# Mutating a nanobody against acylphosphatase

The starting design is a 114-residue nanobody that sits against the β-strands and neighboring loops of its target, the enzyme acylphosphatase. All structures and binding outcomes here are computed, with no laboratory measurement behind them.

Target sequence: MQLELKRDGKKMVQVKVRIYGSVQGVFFRHSARKEAERLGLTGWVRNSDDGSVEAIAEGSKDKLEEFVAWCKKGPTAAEVEKVQVEWNEADENLERFEIV

Starting nanobody: DVQLQESGGGLVQAGGSLRLSCAASGSILSFVIVGWWRQAPGKEREFVARILGGRRIKLADSVKGRFTISIDSAENTLALQMNRLKPEDTAVYYCFAKGLSSYWGQGTQVTVSS

Predicted structure:
Amino acid sequence: MQLELKRDGKKMVQVKVRIYGSVQGVFFRHSARKEAERLGLTGWVRNSDDGSVEAIAEGSKDKLEEFVAWCKKGPTAAEVEKVQVEWNEADENLERFEIV
Amino acid sequence: DVQLQESGGGLVQAGGSLRLSCAASGSILSFVIVGWWRQAPGKEREFVARILGGRRIKLADSVKGRFTISIDSAENTLALQMNRLKPEDTAVYYCFAKGLSSYWGQGTQVTVSS
Repeated sequence: MQLELKRDGKKMVQVKVRIYGSVQGVFFRHSARKEAERLGLTGWVRNSDDGSVEAIAEGSKDKLEEFVAWCKKGPTAAEVEKVQVEWNEADENLERFEIV
Repeated sequence: DVQLQESGGGLVQAGGSLRLSCAASGSILSFVIVGWWRQAPGKEREFVARILGGRRIKLADSVKGRFTISIDSAENTLALQMNRLKPEDTAVYYCFAKGLSSYWGQGTQVTVSS
């Protein structure tokens, strides 16, 4: 189904991110969870075998835009080179943001 | 692309049990979320149960206490044990798996007669 999900007149959306650079082993996943929790987002983050960090986050679009902006910087020890971003309708039923 | 195949559906009397299985062409444990959704005639698809990261289970309120979701890593399958079935549980049940991409099975019919 391709219908927009709304809550109180606001659209619930999803963003997928793939984060490249010196991004593993620098507390990226832990920091991403803290940032997502601060923003009220649900979803997950994990390390990928190709050395990237990948995540899905869901919530309001303005908060997701803040999350993407944070991902482009990352924690202090990270050196983010590229972030691939894809926007979708929300399709996950999660209560929090998890490291997986 | 990942292929998901459901099995175990059928006709059962109210109060009975069924066990659904979902086989995946790749490792079930490689997905972030695996679970089950269902769609009754004339209704929108609804959430039933899921496992996050192989550990964290969520069940819809309507099935809590009656349904159990599990992964059999040795057989590489996701299972849904459905007990104390009610006519309201009648639906097509879909296996769902997600990492960065989402995959759905083709569905298996469950019919609960009164």

Residues are numbered sequentially along each chain, without an antibody numbering scheme.

In the nanobody's CDR1, S30 makes a backbone hydrogen bond with target R46, V32 rests against target W44, R46 and V100, and I33 meets target L94. Framework residue F47 touches target N93. In CDR2, L52 lies against target L94, E98 and V100, while R56 and K58 form salt bridges with target E98 and E95, respectively. In CDR3, K98 pairs with target D91 and E92, and L100 covers target W44 and E54 and makes a backbone hydrogen bond with target K16.

Each trial mutates the nanobody and compares it with the baseline, the best design up to that point.

## Trial 1: I33Y

I33Y in CDR1 is predicted to leave binding about the same. Isoleucine touches target L94, and tyrosine keeps that contact while reaching target E92 and hydrogen bonding to it. A new hydrogen bond need not be a net gain, since both partners give up bonds to water. The baseline keeps I33.

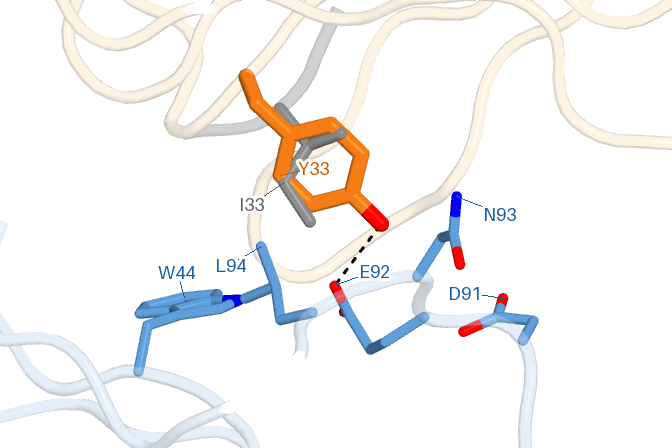
The I33Y mutation near target W44, E92 and L94, with the old side chain in gray, the new one in orange and target residues in blue. Throughout, dashed lines are the polar contacts of just the one model drawn; the text goes by what most predictions agree on, which may be fewer bonds.

## Trial 2: V32E

V32E, also in CDR1, is computed to be highly unfavorable. Valine fits against target W44, R46 and V100, whereas the glutamate variant cannot be placed reliably on the target. Although target R46 offers an opposite charge, the site probably suits a compact nonpolar group better than a carboxylate. V32 stays.

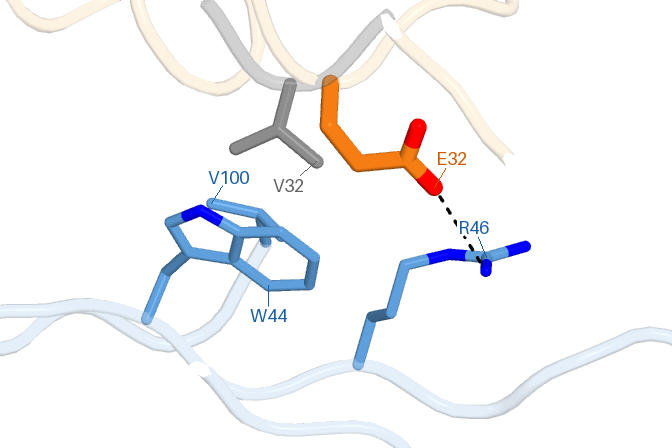
V32E with target W44, R46 and V100.

## Trial 3: R56Y

With R56Y in CDR2, predicted binding is essentially unchanged. Arginine forms a salt bridge with target E98 but also lies near the like charge of target R96. Tyrosine simply leans on target E98, so losing the attraction and the repulsion together may roughly cancel out. The mutation is not adopted.

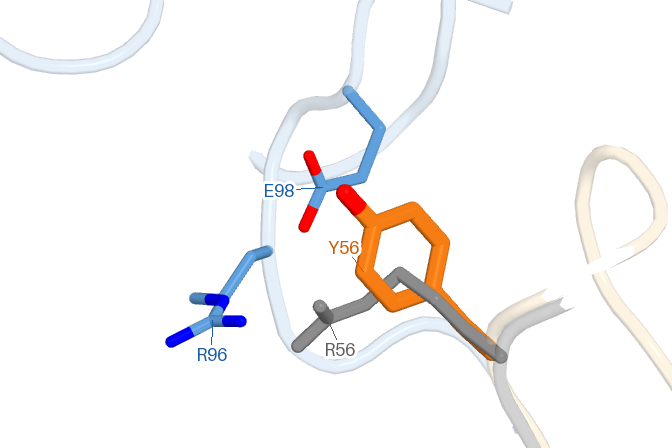
R56Y with target R96 and E98.

## Trial 4: L100K

L100K in CDR3 is predicted to destabilize the complex severely. Leucine lies over target W44 and E54, with a backbone hydrogen bond to target K16. With lysine, the model finds no dependable binding arrangement. A charged tip is likely a poor substitute for branched hydrocarbon here, particularly with target K16 and R18 nearby. L100 is retained.

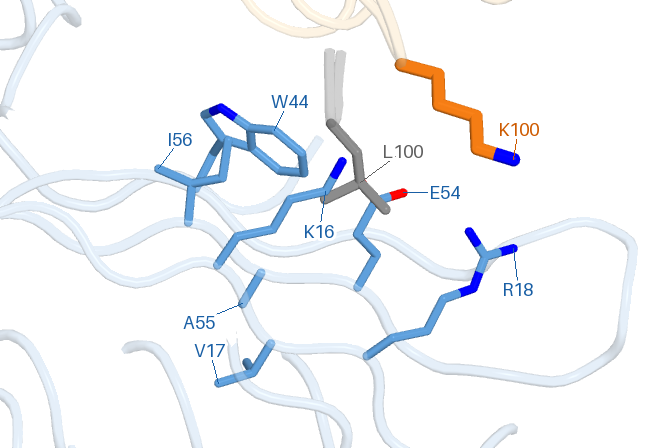
L100K among target K16, R18, W44, E54 and I56.

## Trial 5: R50K

The CDR2 variant R50K is expected to be a much weaker binder. Arginine only grazes target N93 and L94, yet lysine leaves the nanobody's placement uncertain. Such light contacts do not explain the result, and keeping the positive charge is evidently not enough. The baseline keeps R50.

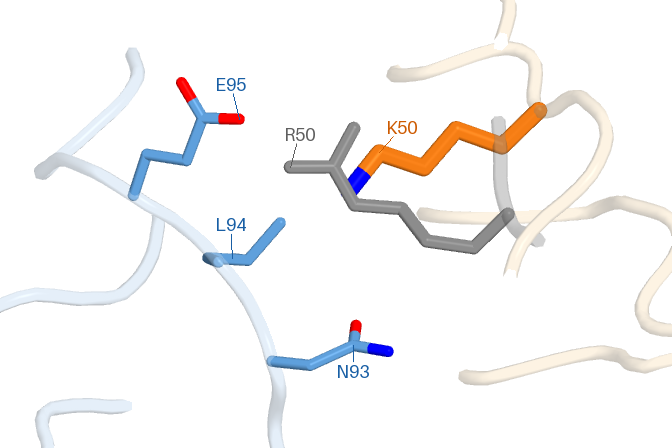
R50K beside target N93, L94 and E95.

## Trial 6: L100Q

L100Q is predicted to impair binding greatly. Leucine's contacts with target K16, W44 and E54 give way to a complex with no well-defined geometry. Glutamine is uncharged and similar in size, so the trouble with lysine probably goes beyond charge: this site seems to need a nonpolar side chain. Leucine stays.

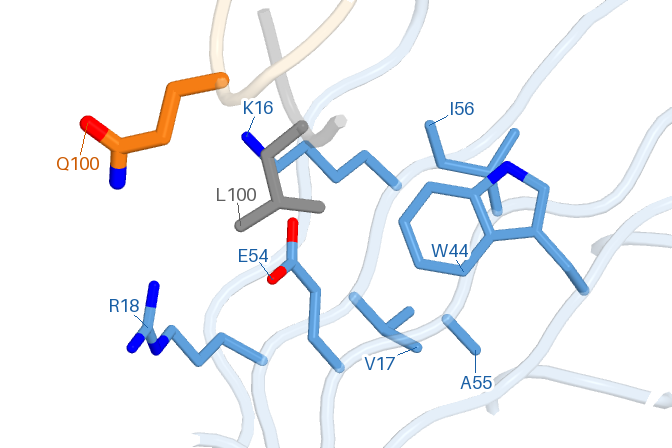
L100Q among target K16, R18, W44, E54 and I56.

## Trial 7: S102G

S102G in CDR3 is computed to be favorable. Serine merely brushes target D91, and glycine makes no consistent contact, so direct interactions do not account for the gain. Glycine's backbone freedom may help the loop settle. S102G enters the baseline.

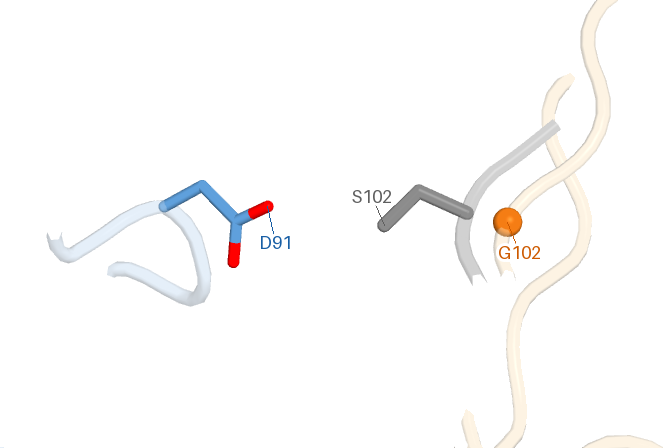
S102G near target D91.

## Trial 8: S30K+L100Q

S30K+L100Q, spanning CDR1 and CDR3, is predicted to weaken binding sharply. In the baseline, S30 has its backbone hydrogen bond with target R46, and L100 contacts target K16, R18, W44, E54 and I56. The double mutant has no trustworthy docked position. L100Q had a similarly large effect alone, so the trial says little about lysine at position 30. Neither mutation is kept.

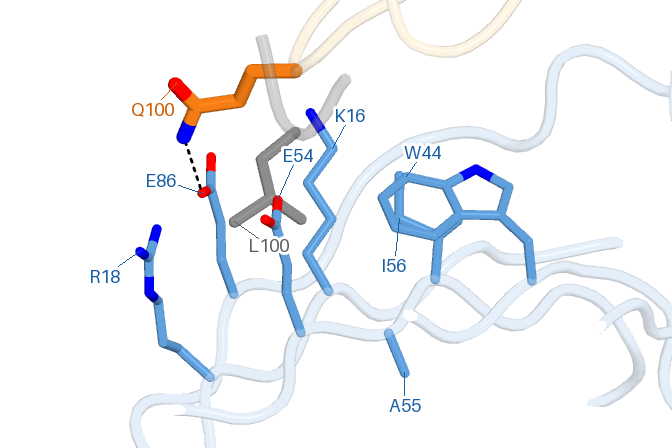
The L100Q site of S30K+L100Q, with target K16, R18, W44, E54 and I56.

## Trial 9: S30D

S30D is predicted to strengthen binding. Aspartate preserves serine's backbone hydrogen bond with target R46. Elsewhere, nanobody I33, W37 and K98 gain contacts with target E92, L3 and D91, respectively. No salt bridge appears at position 30, so the benefit may come from a subtle reseating of the nanobody or a longer-range attraction to target R46. The baseline is now S30D+S102G.

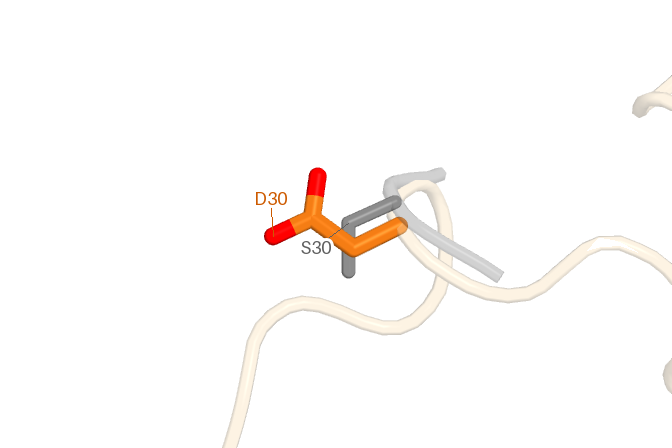
S30D, with no target residue close enough to be drawn.

## Trial 10: G53E

G53E in CDR2 is computed to be strongly unfavorable. Glycine makes only glancing contact with target V100, and the glutamate variant yields no convincing complex. There may be no room for a side chain, or the loop may need a backbone shape that glycine adopts easily. Target E98 could also repel the added charge. G53 remains.

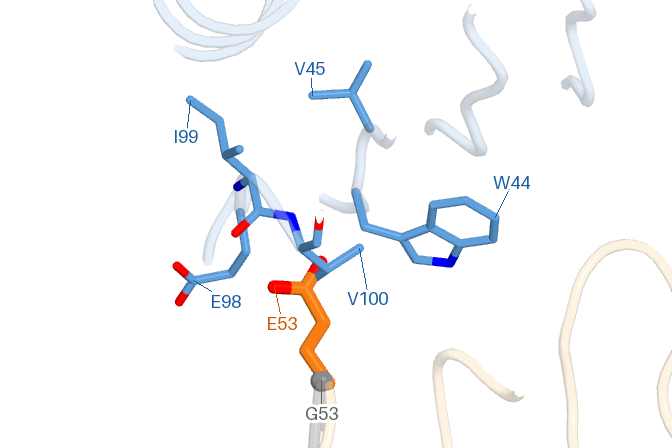
G53E laid onto the earlier design's pose, with target W44, E98, I99 and V100.

## Trial 11: R56Y

On the current baseline, R56Y is predicted to impair binding. As before, tyrosine rests on target E98, giving up both the salt bridge and the like-charge encounter with target R96. This time, nanobody I33, W37 and L52 also lose contacts with target E92, L3 and L94, respectively. The ring may disturb the fit that came with S30D, which illustrates how a mutation's effect can depend on its background. R56 is kept.

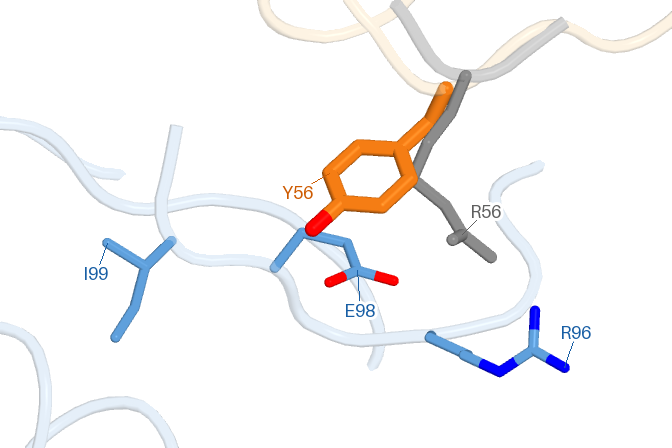
R56Y with target R96, E98 and I99.

## Trial 12: F96W

F96W, at the base of CDR3, is predicted to stabilize the complex. Phenylalanine has no lasting contact with the target, while tryptophan lies against target D91 and E92. The larger ring probably fills space beside the acidic loop that nanobody K98 already engages. The baseline becomes S30D+F96W+S102G.

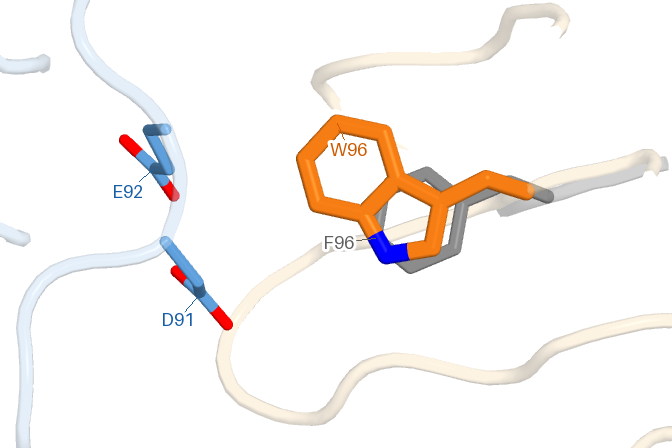
F96W with target D91 and E92.

## Trial 13: R56I+S101N

The R56I+S101N variant is expected to be a stronger binder. In CDR2, isoleucine keeps arginine's close contact with target E98 but drops the salt bridge. In CDR3, asparagine turns serine's faint contact with target K16 into a hydrogen bond, as suits an amide beside a lysine. Neither mutation is tested alone, so the credit cannot be divided, though the salt bridge is dispensable in this combination. Both join the baseline.

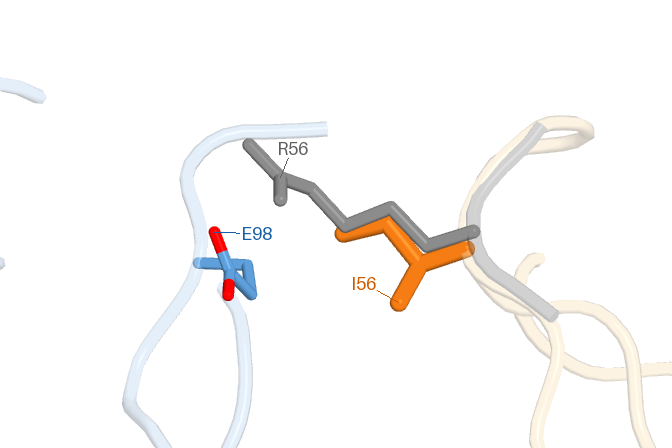
The R56I site of R56I+S101N, with target E98.

## Trial 14: L100G

L100G is predicted to weaken binding substantially. Leucine spans target R18, W44, E54 and I56 and makes its backbone hydrogen bond with target K16, while glycine only skims K16. Nanobody D30 and N101 lose their hydrogen bonds, and V32 parts from target V100.

Nanobody W37 gains a contact with target L3, and R55 bonds to the backbone of target I99, but these do not compensate. Together with the lysine and glutamine variants, this suggests that leucine's nonpolar bulk anchors the interface. L100 stays.

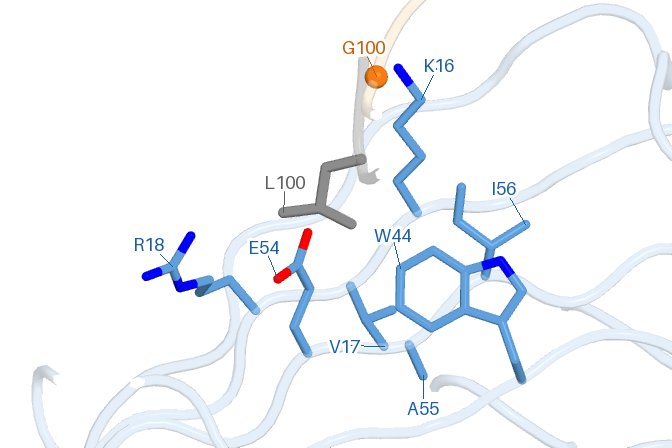
L100G among target K16, R18, W44, E54 and I56.

## Trial 15: K98Q+G99D

K98Q+G99D in CDR3 is computed to be very unfavorable. Lysine's salt bridges with target D91 and E92 disappear, and glutamine instead hydrogen bonds to target W44 and D91 and touches target I56. Aspartate, like glycine before it, has only marginal contact with target W44, R46 and I56, and it no longer grazes target E92. Nanobody I33 and W96 also lose target E92, and R50 loses target L94.

Removing a positive charge and adding a negative one beside an acidic loop plausibly loosens the fit, but either mutation could be responsible. Both are discarded.

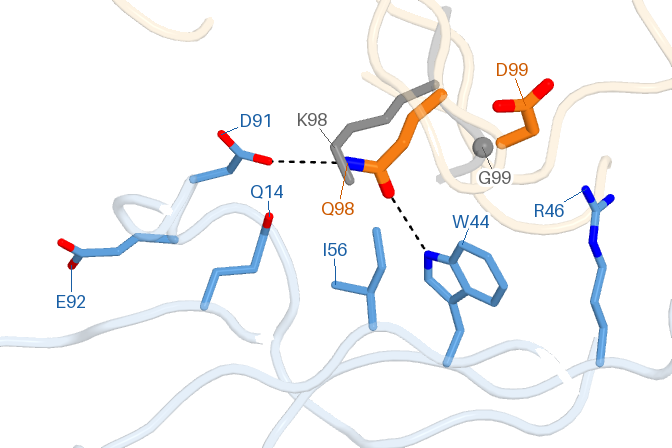
K98Q+G99D with target W44, R46, I56, D91 and E92.

## Trial 16: G99L

G99L is predicted to destabilize the complex considerably. Glycine sits lightly against target W44, R46, I56 and E92, and leucine adds only a faint contact with target E54. Meanwhile, nanobody L100 loses target W44 and E54, and D30 loses its backbone bond with target R46. A new bond from nanobody R55 to the backbone of target I99 does not offset this. A side chain here probably displaces the neighboring leucine anchor, and crowding could have contributed to the G99D pair's result too. G99 is retained.

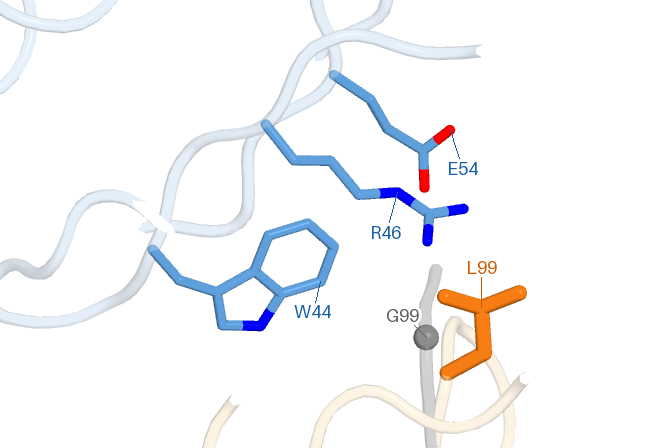
G99L with target W44, R46 and E54.

## The resulting design

The best design is S30D+R56I+F96W+S101N+S102G. It is predicted to bind far more strongly than the starting nanobody, and its interface is modelled with confidence.

Final nanobody: DVQLQESGGGLVQAGGSLRLSCAASGSILDFVIVGWWRQAPGKEREFVARILGGRIIKLADSVKGRFTISIDSAENTLALQMNRLKPEDTAVYYCWAKGLNGYWGQGTQVTVSS

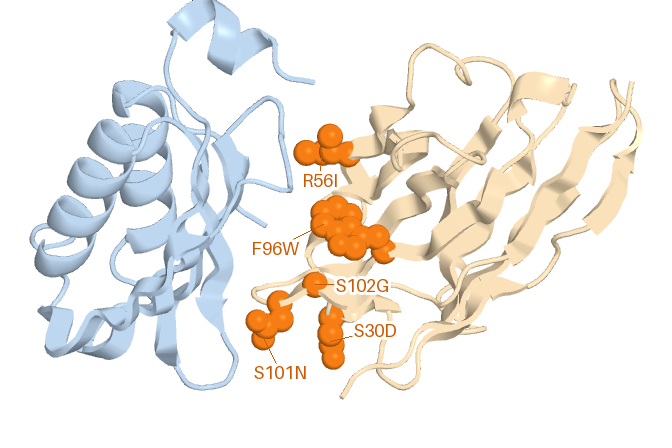
The whole final complex, with the target in pale blue, the nanobody in pale orange and side chains that differ from the start as orange spheres.

## What this target wants from a binder

The predictions favor nonpolar side chains on the target's strands. Nanobody L100 covers target R18, W44, E54 and I56, and V32 meets target W44, R46 and V100. Nanobody I33 and L52 extend this nonpolar contact to target L94.

At the target's acidic loop, the preferred design has lysines at positions 98 and 58, pairing with target D91, E92 and E95, and tryptophan at 96 against target D91 and E92. Aspartate at 30 is favored and keeps the backbone bond with target R46. Isoleucine at 56 and asparagine at 101, contacting target E98 and K16 respectively, are supported only as a pair.

Lightly contacting positions matter too: the predictions favor glycine at 53, 99 and 102, and arginine over lysine at 50. They argue against a polar, charged or absent side chain at 100, glutamate at 32 or 53, and bulk at 99. They also disfavor K98Q+G99D, and tyrosine at 56 offers no predicted gain in either background tested.